# Side-chain swaps in a minibinder against Protein PIF

The target is Protein PIF from scallops (Pectinidae), and the sequence used here may be a single domain of it. The binding site consists of two stretches of β-strand and their adjoining loops.

Target sequence: MDFGKTVFMNIRYKQMDLKIDTEALLYNGDCEEIPTLVVGTKPSGNSFSVKTNTGAFQTAWVPSSVQTSDWRDVTITISNGRLEGQSGINARDIDVSGGIARSHCGIKLGWGKKFKNFVGCIDEVSIYRCIPNTRMALDGSISKSSITI

Starting binder, 64 residues: QNKVLFLIRPRKPVTEETAIEVIDLGDGKIRVISGGKSGTVRLEPDEEDATITLDEVEVTRYKR

Folding the sequences together gives this model.
Amino acid sequence: MDFGKTVFMNIRYKQMDLKIDTEALLYNGDCEEIPTLVVGTKPSGNSFSVKTNTGAFQTAWVPSSVQTSDWRDVTITISNGRLEGQSGINARDIDVSGGIARSHCGIKLGWGKKFKNFVGCIDEVSIYRCIPNTRMALDGSISKSSITI
Amino acid sequence: QNKVLFLIRPRKPVTEETAIEVIDLGDGKIRVISGGKSGTVRLEPDEEDATITLDEVEVTRYKR
Repeated sequence: MDFGKTVFMNIRYKQMDLKIDTEALLYNGDCEEIPTLVVGTKPSGNSFSVKTNTGAFQTAWVPSSVQTSDWRDVTITISNGRLEGQSGINARDIDVSGGIARSHCGIKLGWGKKFKNFVGCIDEVSIYRCIPNTRMALDGSISKSSITI
Repeated sequence: QNKVLFLIRPRKPVTEETAIEVIDLGDGKIRVISGGKSGTVRLEPDEEDATITLDEVEVTRYKR
């Protein structure tokens, strides 16, 4: 999935495995040699990674502010040449160069080639190609239609 | 071009036996793959959003 220079993602999840290895929450571009966006989780915190079209694969590590057994919210933001990861109330940002590398690969949830498979529940993943002005939830401004297969 | 918003609601345990993948096919079309099944939905230019549900995995694509 292609994002260009700007992405905002939020993941609400509950990890049920207390292993020390990092588990995969989200992979974009996993069919590439180097994935383009990666979010990992372990009890102590989260990794937030991007591969840019002009730069190397870069990672921000953010300690968790929430108990391991609780529902957790993590946010990855790429904007204006910065990668920001947020894990609860803790955040870290790093400089990145260029836009997010292009990939035709889909977004994978709970598995990917670098990390162990996720064990737990994912409630919701929200994805924006812009930074929300108010960081609004998707509630009252979104009309509804659906197709069930 | 247009800003795209996705909402992905697995609403179930994610395990080694379940693979969830969401693919943007362009022209407002998405494909969802889960548990060895797949499905597609297209968001038409005059629609605000489109939703596909596949084995309890709900994926919504928004116009913005």

In the starting model, the binder's first strand pairs with target V125 and I127, and its second strand with target I107 and L109. Each round alters the best design so far. All structures are computed rather than measured, and each swap's effect is inferred from a prediction model's score for the interface.

## 1. F6→Y

With F6→Y, the modelled interaction gets stronger. In the binder's first strand, either ring rests against target M1 and I127 while the backbone hydrogen-bonds to I127. The added hydroxyl finds no new partner and binder D24 loses contact with target M1, so the contacts leave the gain unexplained. Y6 is carried forward.

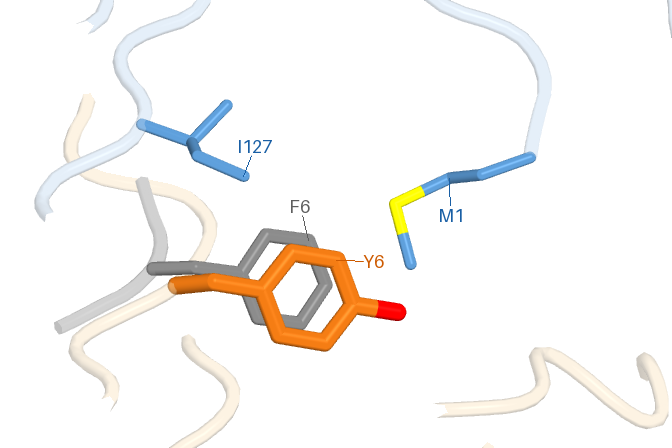
F6→Y beside target M1 and I127, with the old side chain gray, the new one orange and target residues blue. Dashes in these pictures mark polar contacts in a single prediction; the discussion ignores those that don't recur across predictions.

## 2. D49→S

D49→S is inferior by the score and is set aside. Neither side chain at this fifth-strand position has a lasting contact with the target, so the effect is probably indirect. Binder E16 gains a hydrogen bond to target N117, while binder I20 loses its backbone hydrogen bond to target W111 and binder E21 leaves target G106.

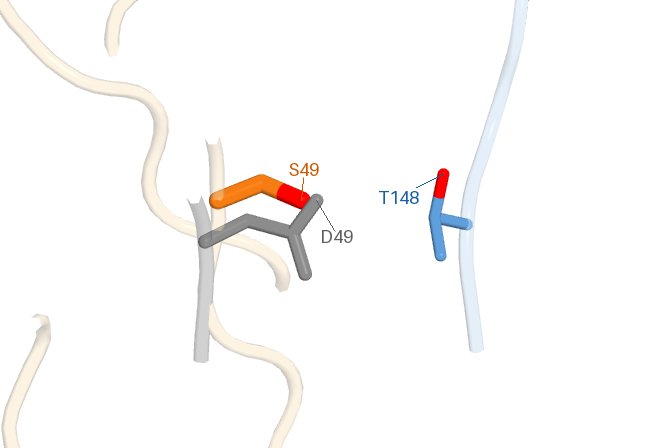
D49→S, shown with target T148.

## 3. Y6→I

Y6→I weakens the modelled interaction, so tyrosine stays. Isoleucine keeps the contacts with target M1 and I127, although, among other changes elsewhere, the bond from binder I20 to target W111 disappears. A flat ring may cover this hydrophobic patch better than a short, branched chain.

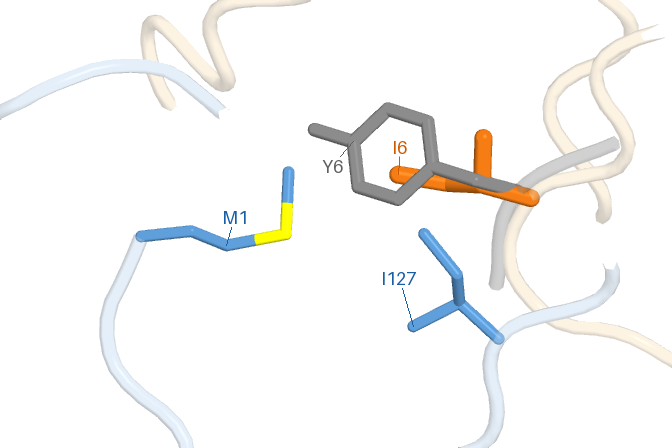
Y6→I beside target M1 and I127.

## 4. V14→T

By the score, V14→T is far inferior, and it is dropped. Binder V14, in the loop between the first two strands, nestles against target F118 and I122 and forms a backbone hydrogen bond with target G120. The variant cannot be placed reliably on the target. Threonine is nearly valine's shape, which suggests that this greasy spot tolerates a hydroxyl poorly.

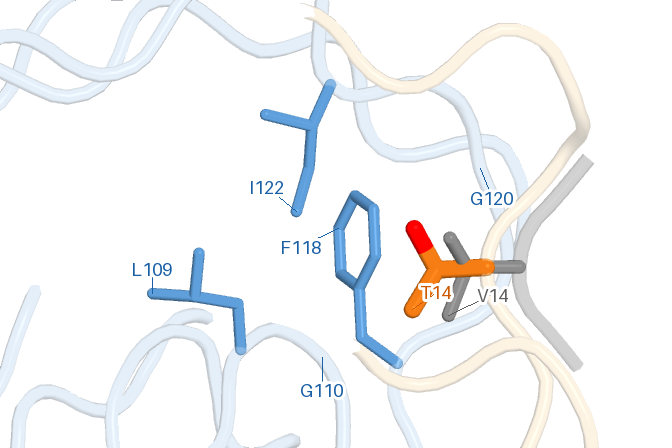
V14→T among target L109, F118, G120 and I122.

## 5. T15→G

The modelled interaction becomes much weaker with T15→G, and T15 is retained. Both residues only graze target F118, and binder I20 loses its bond to target W111, which hardly accounts for so large a drop. Glycine's flexibility may loosen the loop that positions binder V14.

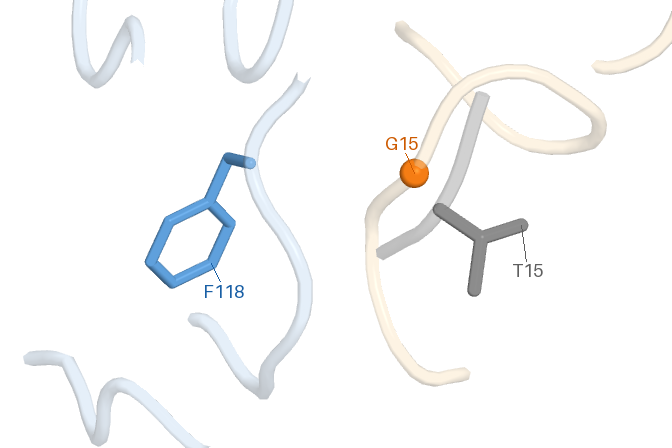
T15→G near target F118.

## 6. I8→N

I8→N is far inferior by the score and is discarded. In the first strand, binder I8 leans on target L109 and pairs its backbone with target V125. With asparagine the binder shifts: N8 merely brushes target D123 and E124, and binder Y6 gives up target M1 and its backbone bond to I127 for contacts with E124. A polar amide seems ill suited to replace this hydrophobic anchor.

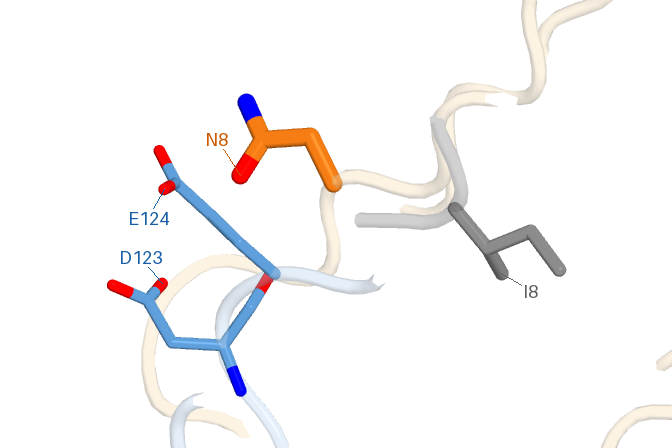
I8→N near target D123 and E124, with the old binder laid onto the new pose.

## 7. K3→I + L7→Y

Together, K3→I + L7→Y give a weaker modelled interaction, and neither is kept. Binder position 3 still only skims target Y128, R129 and C130, while Y7 lies on target E124 and S126 as leucine does. The contacts offer no explanation, and the loss cannot be assigned to either swap.

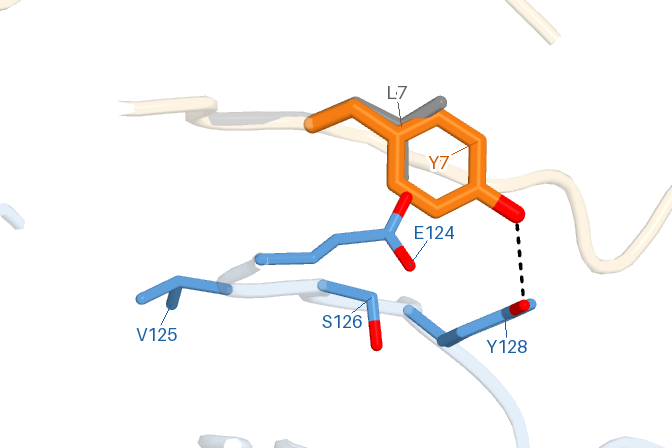
L7→Y beside target E124, V125, S126 and Y128.

## 8. E21→Y

E21→Y makes the modelled interaction much weaker, so E21 remains. This second-strand glutamate lies against target G106 and K108, whereas the variant yields no trustworthy arrangement of the complex. A negative charge may suit the neighbouring lysine, or the ring may be too bulky there.

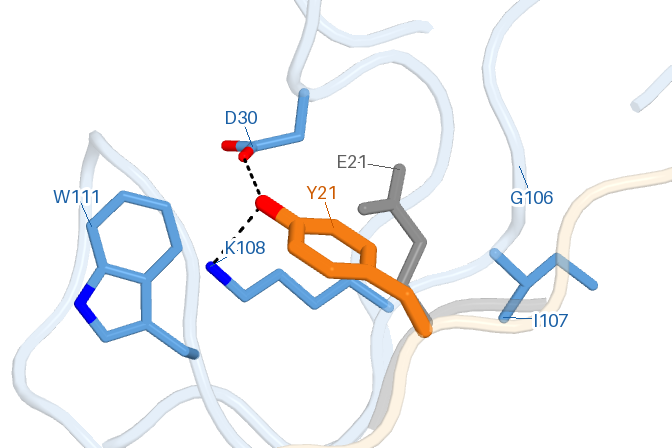
E21→Y with target D30, G106, K108 and W111.

## 9. R9→A

R9→A is inferior by the score and is not adopted. Binder R9, in the first strand, lies along target E124 and forms a salt bridge with it. Alanine leaves only a glancing contact with target D123, and the binder moves. The charge pair plausibly helps hold the strands in alignment.

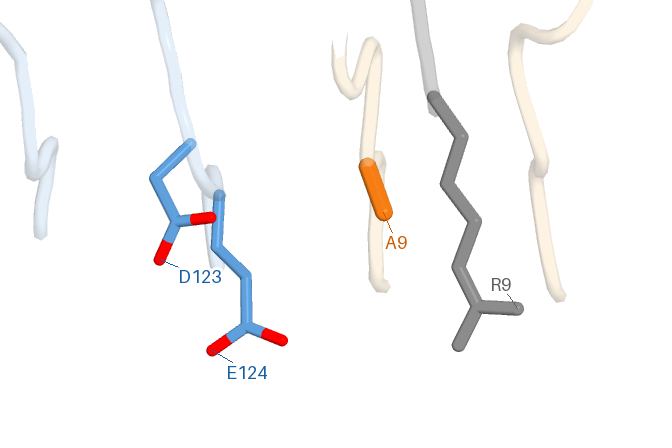
R9→A beside target D123 and E124.

## 10. V4→P

V4→P strengthens the modelled interaction and joins Y6 in the best design so far. In the loop ahead of the first strand, proline sits against target Y128 as valine does, and binder D24 regains contact with target M1. Proline may help by stiffening the loop while offering a nonpolar face to the aromatic ring.

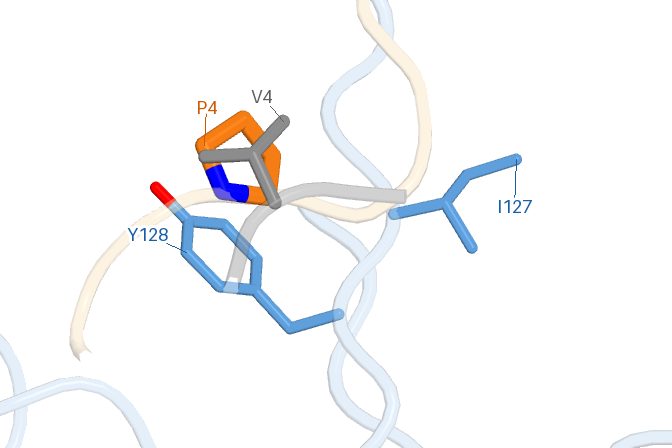
V4→P beside target I127 and Y128.

## 11. D49→S + R64→Q

The pair D49→S + R64→Q is superior by the score, and both swaps are carried forward. Binder position 49 still has no stable target contact. At the binder's C-terminus, R64 puts a positive charge near target R129, whereas neutral Q64 touches it lightly. Since D49→S alone is inferior in round 2, relief of this repulsion is the likelier cause, although R64→Q is not tested alone.

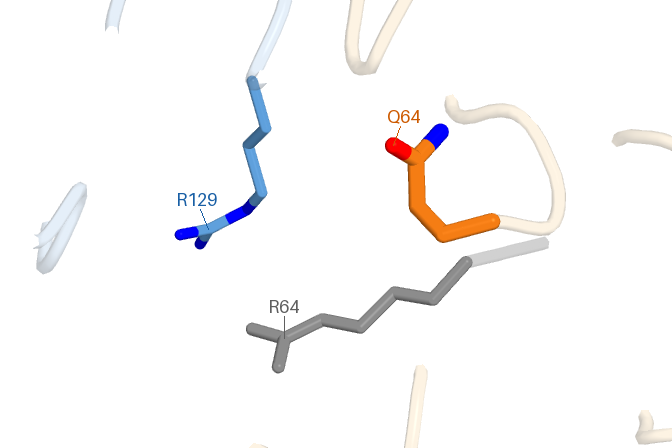
R64→Q near target R129.

## 12. P10→W

After P10→W, the modelled interaction is weaker, so P10 stays. At the end of the first strand, proline contacts target I122. Tryptophan also reaches target L109 and V125 and adds a backbone bond to target D123, while binder D24 loses target M1. The extra contacts do not explain the decline, but the large ring or the loss of proline's rigidity may carry a cost.

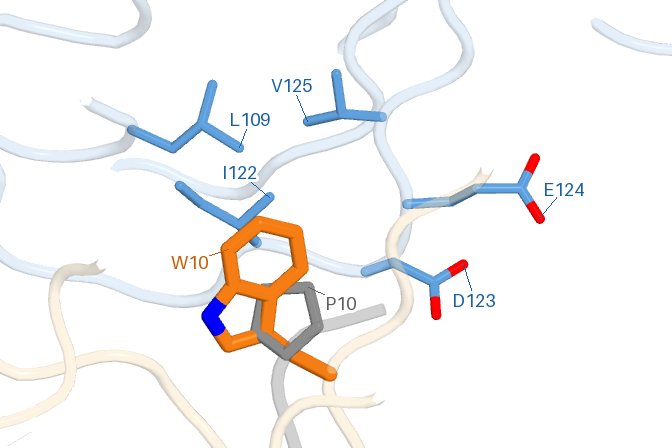
P10→W among target L109, I122, D123 and V125.

## 13. Q1→N

Q1→N leaves the score essentially unchanged and is not taken up. The binder's first residue goes from grazing target C130 to grazing I131 and P132 as well. Binder L5 gains contact with target I127, and binder D24 loses target M1. This loosely engaged terminus appears indifferent to a shorter amide.

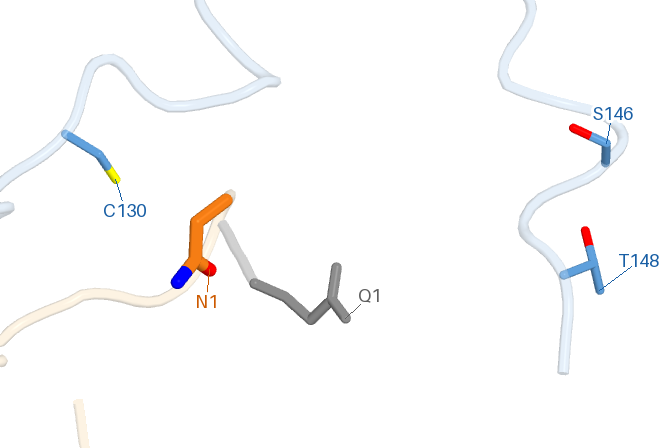
Q1→N with target C130, S146 and T148.

## 14. P4→N

A much weaker modelled interaction follows P4→N, and proline is retained. Asparagine stays against target Y128 and even hydrogen-bonds to it, while binder Q64 gains a hydrogen bond to target R129. However, binder N2 loses its hold on target N133, and binder D24 leaves target M1. Both valine and proline are nonpolar, so that character may matter more here than added hydrogen bonds.

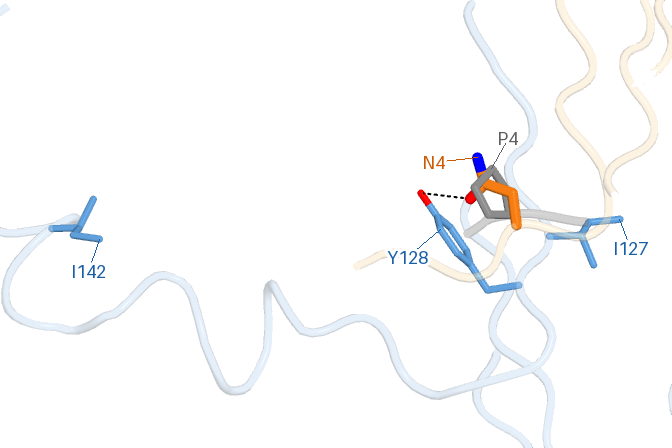
P4→N with target I127, Y128 and I142.

## 15. V14→A

V14→A is inferior by the score, and V14 stays. The binder shifts, losing valine's contacts with target F118 and I122 and its backbone bond to G120. Alanine only brushes target M16, G120 and C121, and binder E16 parts from target N117. Taken with the larger drop for threonine, this suggests that the spot needs enough bulk and, above all, a nonpolar side chain.

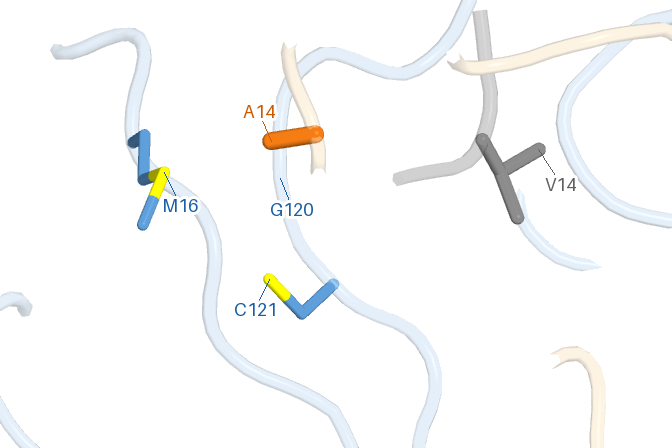
V14→A near target M16, G120 and C121, with the old binder laid onto the new pose.

## 16. I8→V + A19→H

With I8→V + A19→H, the modelled interaction gets weaker, and both swaps are dropped. V8 preserves the contact with target L109 and the backbone bond to target V125. Loop residue A19 touches only target W111, whereas H19 also reaches target N117 and G110, hydrogen-bonding to the latter's backbone. Binder I20 loses its bond to target W111. Valine may fill less space or histidine may disturb the loop, but the two effects cannot be separated.

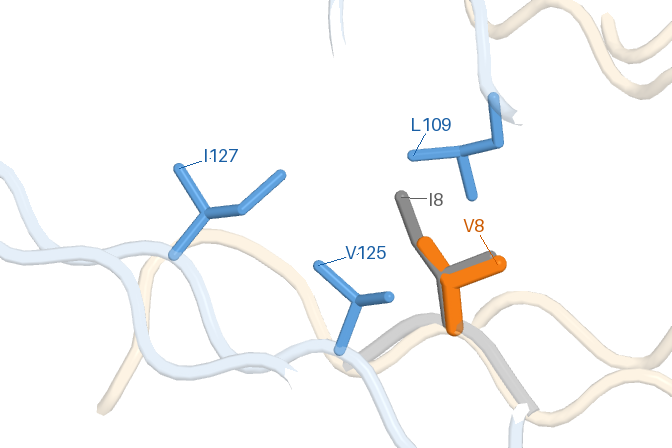
I8→V beside target L109, V125 and I127.

## 17. I8→H

I8→H is far inferior by the score, so isoleucine is kept. The variant has no dependable placement to compare with isoleucine's contacts at target L109 and V125. As with asparagine, a polar group probably fits poorly on this hydrophobic surface, consistent with the milder loss in the valine-containing variant.

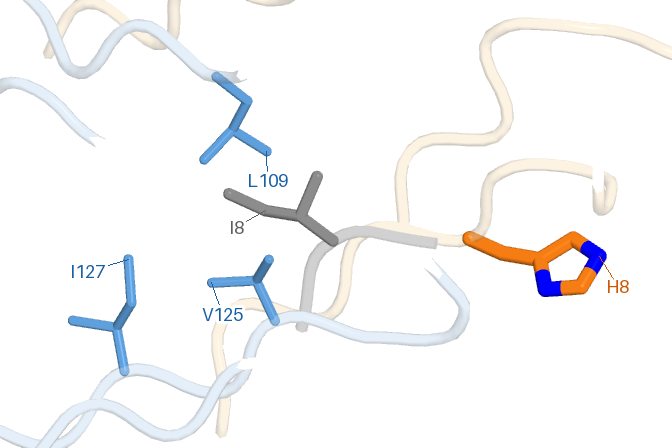
I8→H beside target L109, V125 and I127, with the variant laid onto the earlier design's pose.

## The best design and what the target wants

The best design overall comes from round 11 and carries V4→P + F6→Y + D49→S + R64→Q. It is far superior to the start by the score, and its interface is predicted with confidence.

Final sequence: QNKPLYLIRPRKPVTEETAIEVIDLGDGKIRVISGGKSGTVRLEPDEESATITLDEVEVTRYKQ

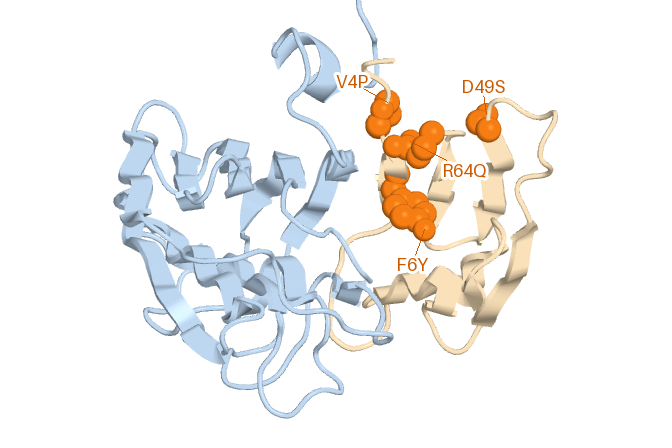
The final complex, with the target pale blue, the binder pale orange and side chains that differ from the start as orange spheres.

The predictions favor a binder that pairs backbones with both target strands: binder positions 5, 6 and 8 with target I127 and V125, and positions 20 and 22 with target L109 and I107. Branched hydrophobic side chains appear to anchor this arrangement, with binder I8 on target L109 and binder V14 on target F118 and I122.

Around that core, they favor tyrosine at 6 over target M1 and I127, proline at 4 against target Y128, arginine at 9 opposite target E124, and glutamate at 21 beside target K108. A neutral residue at 64 probably suits target R129 better than a positive one.

They disfavor polar side chains at binder positions 4, 8 and 14, alanine at 9 or 14, glycine at 15, and large aromatic rings at 10 or 21. Added contacts alone do not ensure a stronger predicted interaction.